Side-chain replacements in a minibinder against a Fusobacterium head-tail adaptor protein

The target is a head-tail adaptor protein from Fusobacterium.

Target sequence: MSTLASRLQNRIEIWRRKKVSTDIGDSFEPVLFKKVWADIIPLSASTSEGQADTQNSKTKFKVIIRKNDILQSDYLIYKEFKLEIEYIIPSFDRKGYTEIYALLIKE

Starting binder sequence: SEVARMQQTISDLKLRFQDAYDEWDETGSEAARLEAISLAEQIIEQAKALLARMREEGKPEYEEDIVDYERVLAFAQRMRKELEAA

All structures here are computer models, and every effect on binding is predicted from them rather than measured.

Trial 1. With the starting design as the reference, what does R71K in binder helix 3 do?

Result: The replacement is predicted to be harmless. Lysine rests against target S6 as arginine does, so either long, positive side chain seems to serve. With nothing gained, the reference stays.

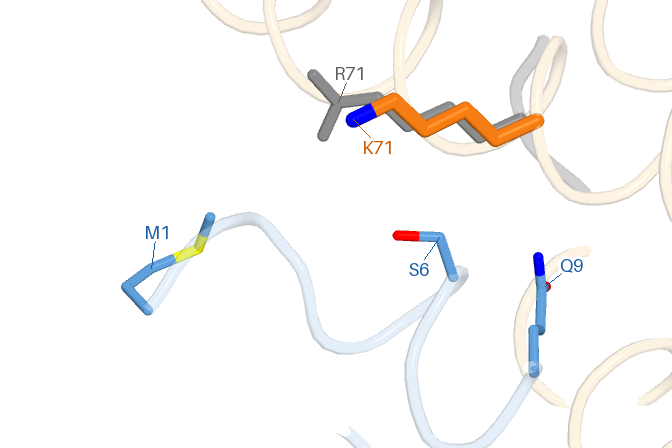
R71K beside target M1, S6 and Q9, with the old side chain gray, the new one orange and target residues blue. Each close-up shows one of several predicted models, with close polar atoms joined by dashes; only those that persist from model to model count as bonds in the text.

Trial 2. How does Y21T/R78L compare with the reference?

Result: It is a poorer predicted binder and is dropped. In helix 1, binder Y21 lies against target R11 and W37, whereas threonine offers only a hydrogen bond to that tryptophan. Binder Q18, D22 and D25 also lose polar links to target R66, W37 and K35, respectively. Since R78L gives up only a glancing contact with target Q9, the missing tyrosine ring is the likelier cause.

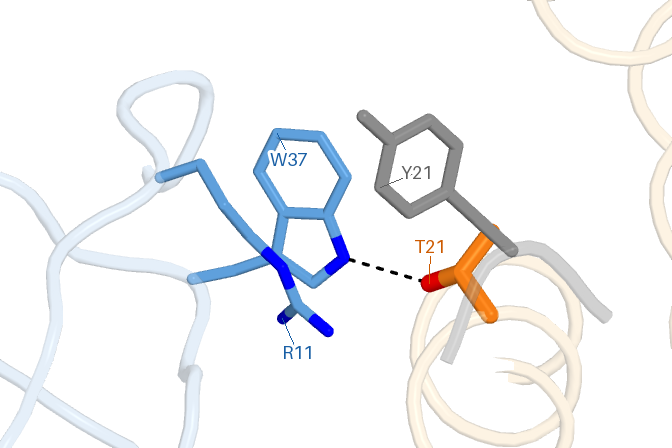
Y21T with target R11 and W37.

Trial 3. What follows from D25G/E64V?

Result: The pair is predicted to weaken binding and is not kept. Glycine erases the salt bridges from binder D25 to target R11 and K35, and binder Q18 loses its hydrogen bond to target R66. E64V removes only a faint contact with target S2. The lost bridges probably matter more, though glycine may also loosen helix 1.

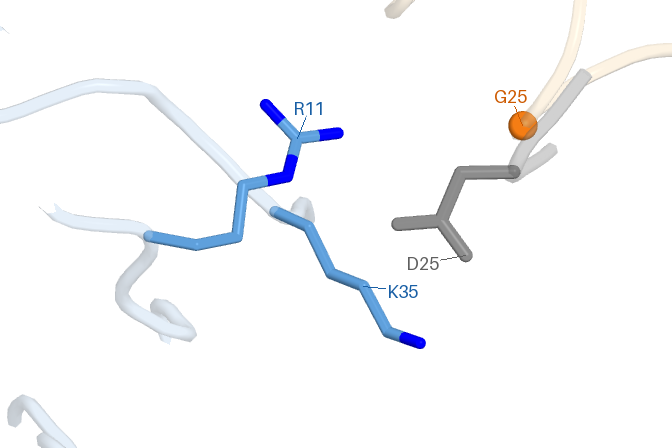
D25G with target R11 and K35.

Trial 4. How does Q18F/R71K fare?

Result: It comes out ahead in the prediction and becomes the reference, carrying both replacements forward. In helix 1, binder Q18 touches target W37 and hydrogen-bonds to target R66 and the L8 backbone. Phenylalanine gives up those bonds and nestles against target L8 and W37, suggesting that a flat ring suits this nonpolar patch. Binder S11 also gains contact with target T3, while binder K14 shifts from target Q9 toward S6 and L8. Because R71K alone makes no clear difference, Q18F probably accounts for the gain.

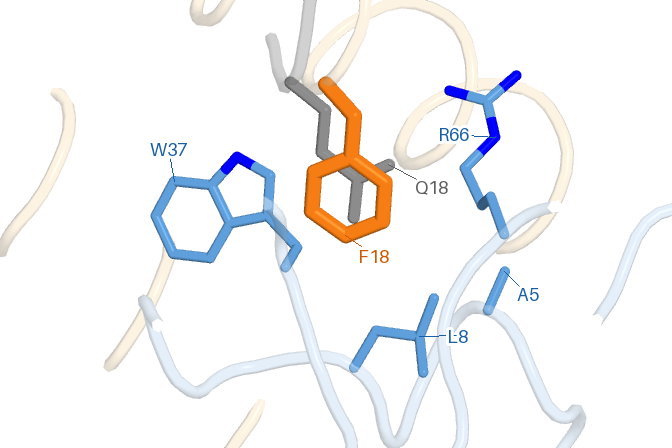
Q18F among target A5, L8, W37 and R66.

Trial 5. What is the effect of D25I?

Result: The variant underperforms in silico, so the aspartate stays. Isoleucine merely grazes target R11, the salt bridges to target R11 and K35 vanish, and binder D22 loses its hydrogen bond to target W37. Glycine and isoleucine are very different, but both lack the negative charge that this basic patch appears to favor.

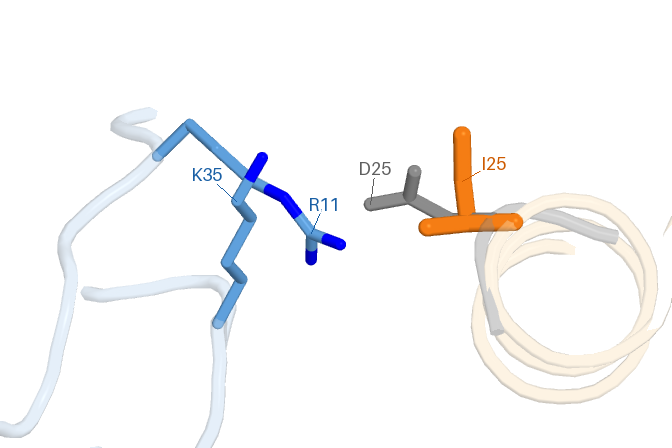
D25I beside target R11 and K35.

Trial 6. Does Q7E/R78I alter the prediction?

Result: It comes out level, and the reference stands. Glutamine and glutamate at binder position 7 both skim target M1, S2 and T3, while R78I loses only a passing contact with target Q9. Both positions seem too peripheral for their charge to matter much.

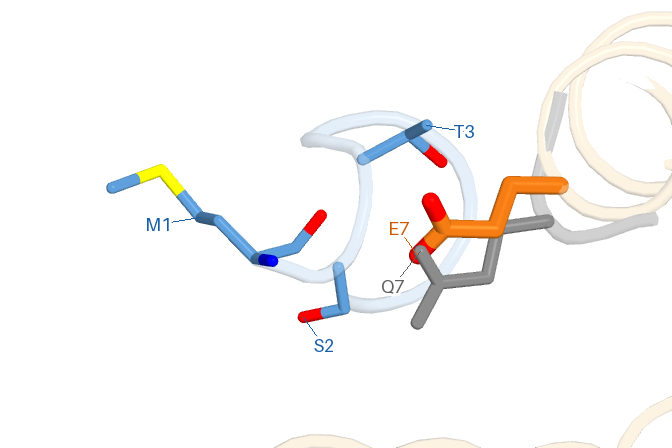
Q7E near target M1, S2 and T3.

Trial 7. What happens with K14F in helix 1?

Result: This is a better predicted binder and the new reference. Binder K14 hydrogen-bonds to the backbone of target A5, S6 and L8. Phenylalanine cannot, but it retains the packing against target A5 and S6, while binder Y69 and V72 lose theirs against that serine. The contacts alone do not explain the gain. One possibility is that stripping water from a charged lysine costs more than its hydrogen bonds repay, a cost that a nonpolar side chain avoids.

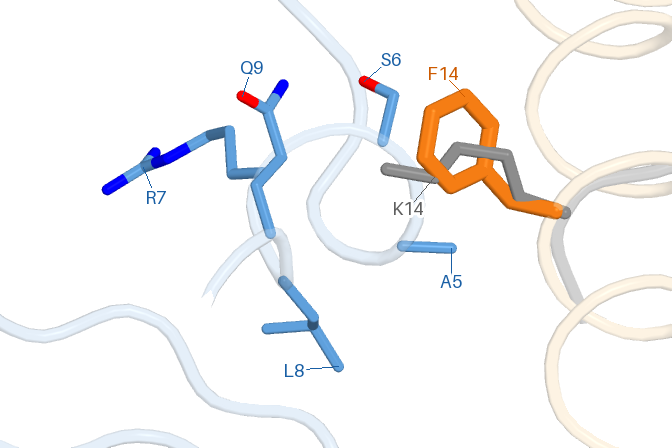
K14F alongside target A5, S6, R7, L8 and Q9.

Trial 8. Where does F18M/D25M stand against the reference?

Result: It comes out behind in the prediction and is set aside. Binder M18 touches target L8, W37 and R66 as F18 does, although binder L15 loses contact with target R66. Binder M25 has no lasting contact to replace the salt bridges to target R11 and K35. That loss fits the earlier trials at position 25, so F18M cannot be judged separately.

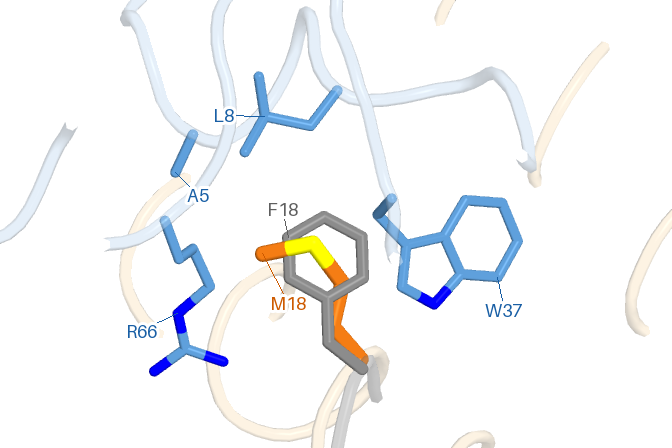
F18M among target A5, L8, W37 and R66.

Trial 9. What does Y21L/D22P do?

Result: It is predicted to be very harmful and is discarded. In the reference, binder Y21 lies against target R11 and W37, and binder D22 forms a salt bridge with the same arginine. The variant cannot be placed reliably on the target, so its contacts are unknown. Proline lacks a backbone hydrogen-bond donor and may disrupt helix 1, on top of the loss of a ring and a charge.

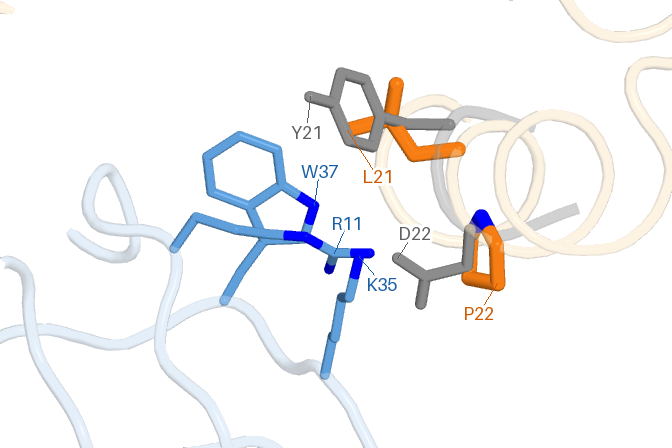
Y21L/D22P laid onto the reference's pose, with target R11, K35 and W37.

Trial 10. How does the design respond to Q7A/L15I?

Result: Predicted binding is about the same, and neither replacement is kept. Isoleucine at binder position 15 preserves leucine's contacts with target A5 and R66, as might be expected from their similar size and chemistry. Binder A7 only brushes target T3.

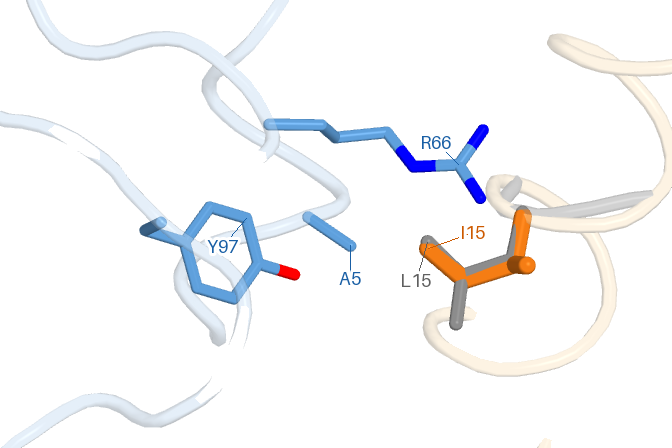
L15I with target A5, R66 and Y97.

Trial 11. What comes of D68G/R78L in helix 3?

Result: The pair is predicted to be harmless, leaving the reference in place. Glycine loses the hydrogen bond and packing between binder D68 and target S2, which suggests that these are dispensable. Binder L78 makes no stable contact, and its tolerance here points again to Y21T as the problem in trial 2.

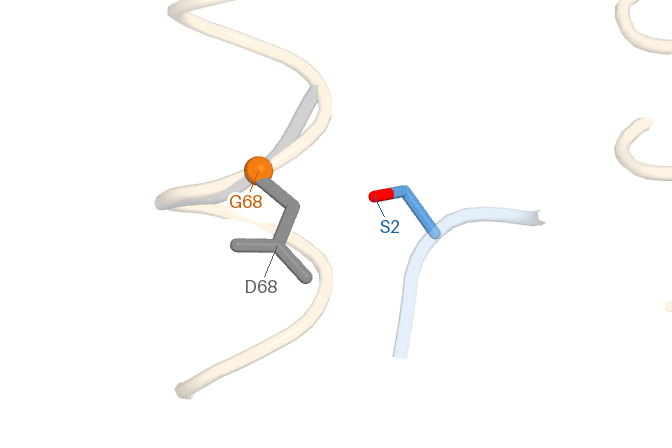
D68G beside target S2.

Trial 12. Does L15Y/D65G change predicted binding?

Result: It ties with the reference in silico and is not adopted. Binder Y15 keeps the contacts with target A5 and R66 and adds packing and a hydrogen bond to target Y97. In helix 3, D65G removes hydrogen bonds to the backbone of target M1 and S2. A gain and a loss may cancel, or both may be minor.

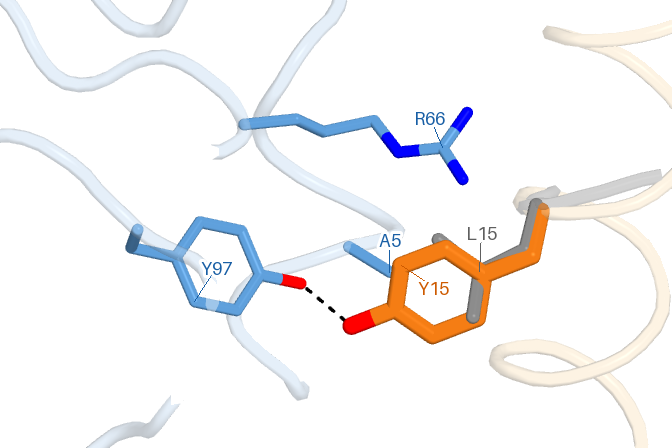
L15Y with target A5, R66 and Y97.

Trial 13. How does F14L compare?

Result: The prediction is essentially unchanged, so F14 stays. Leucine covers target A5 and S6 as phenylalanine does, and binder Y69 and V72 regain contact with target S6. The advantage over lysine therefore seems to come from nonpolar character, with no need for a ring.

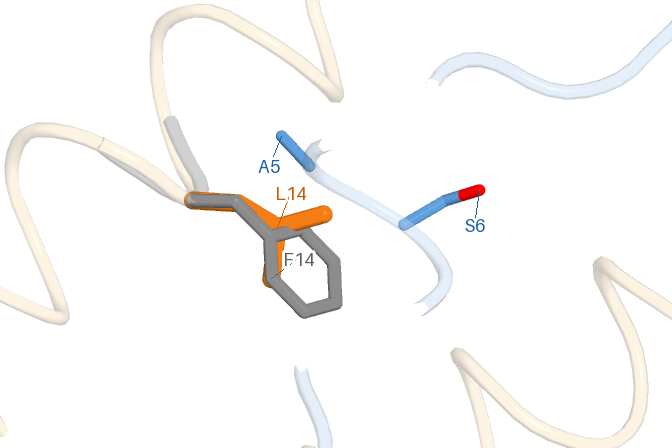
F14L against target A5 and S6.

Trial 14. What is the outcome of S11T/V72W?

Result: It is predicted to weaken binding and is rejected. Binder T11 touches target T3 as serine does. In helix 3, binder V72 hardly reaches the target, whereas tryptophan presses against target S6, R7 and Q9. Binder D68 gains a salt bridge to target R7, but binder F14 loses contact with target A5, and binder D65 its hydrogen bond to target M1. The bulky ring may displace the target's N-terminal segment, although neither replacement is tested alone.

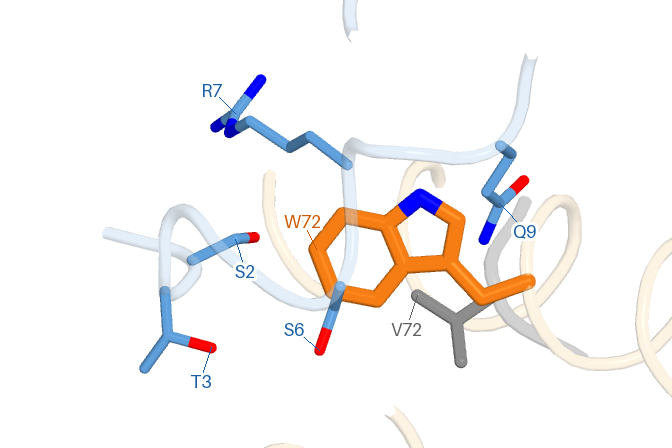
V72W with target S2, T3, S6, R7 and Q9.

Trial 15. What does Y69N do in helix 3?

Result: It is neutral in the prediction, and the reference holds. Binder Y69 leans on target S2 and hydrogen-bonds to the backbone of target T3, while asparagine makes no persistent contact. Binder D65 also loses its hydrogen bond to target S2. Individual contacts with this tip of the target again appear to contribute little.

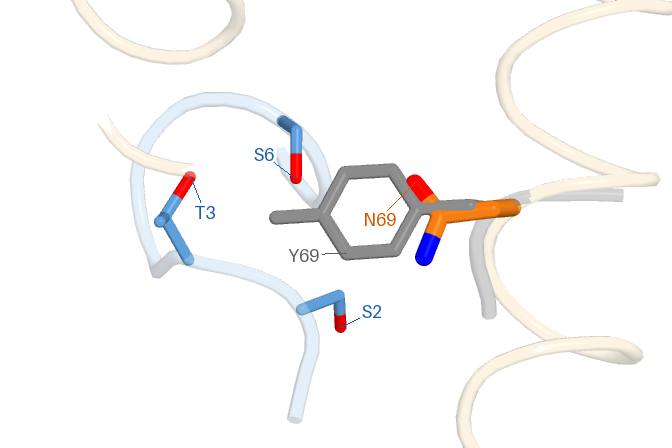
Y69N near target S2, T3 and S6.

Trial 16. How does Q7I/F18H fare?

Result: It matches the reference in silico and is not carried forward. Binder I7 stays at the margin, near target T3. Binder H18 loses phenylalanine's contact with target R66 but still sits against target L8 and W37, adding a hydrogen bond to that leucine's backbone. This fits the idea that a flat ring suits position 18, even a more polar one.

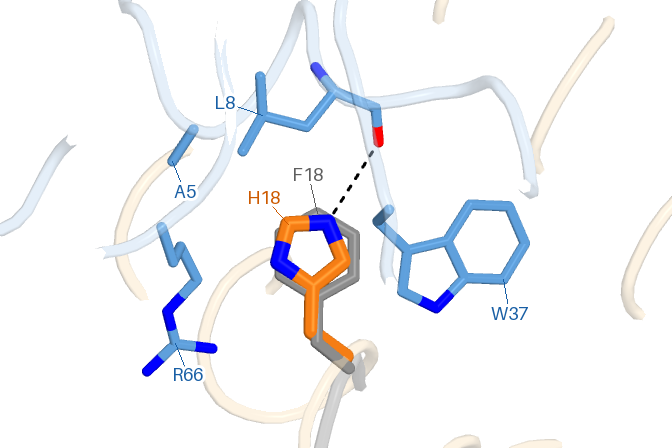
F18H among target A5, L8, W37 and R66.

Trial 17. What follows from D22L?

Result: The variant is a far poorer predicted binder and is dropped. The salt bridge from binder D22 to target R11 gives way to a slight touch on target K35, and binder M79 loses contact with target W37. Leucine is comfortable in helices, so the missing carboxylate is the likely cause, and it may contribute in trial 9 as well.

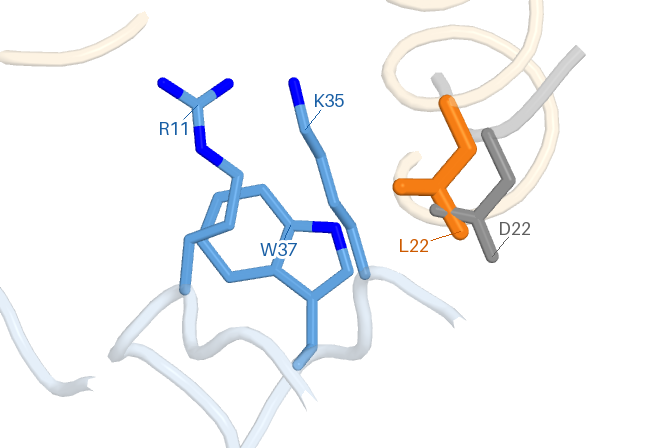
D22L with target R11, K35 and W37.

The best design overall carries K14F/Q18F/R71K and outperforms the starting design in silico by a wide margin.

Final binder sequence: SEVARMQQTISDLFLRFFDAYDEWDETGSEAARLEAISLAEQIIEQAKALLARMREEGKPEYEEDIVDYEKVLAFAQRMRKELEAA

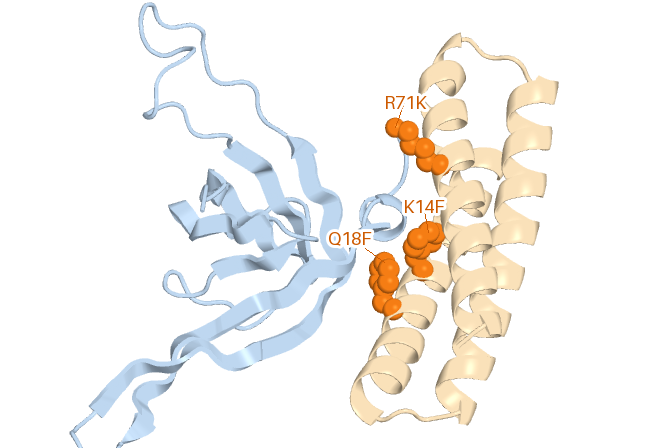
The final complex, with the target pale blue, the binder pale orange and the side chains that differ from the start as orange spheres.

The predictions favor a binder whose helix 1 combines nonpolar packing with acidic side chains. Position 14 does well with phenylalanine or leucine against target A5 and S6, and position 18 with a ring, phenylalanine or apparently histidine, against target L8 and W37. Binder D22 and D25 are favored opposite the basic patch of target R11 and K35, and binder Y21 is probably worth keeping against target R11 and W37. In the final model, binder D19 also pairs with target R66, and binder F17, F75 and M79 gather around target W37, though none of these is tested.

Binder positions 7, 15, 65, 68, 69, 71 and 78 appear more forgiving, with much of that evidence coming from paired replacements. The predictions argue most clearly against removing the negative charge at position 25 or, above all, 22. Less certainly, they also disfavor proline within helix 1, a smaller side chain at position 21 and one as bulky as tryptophan at position 72.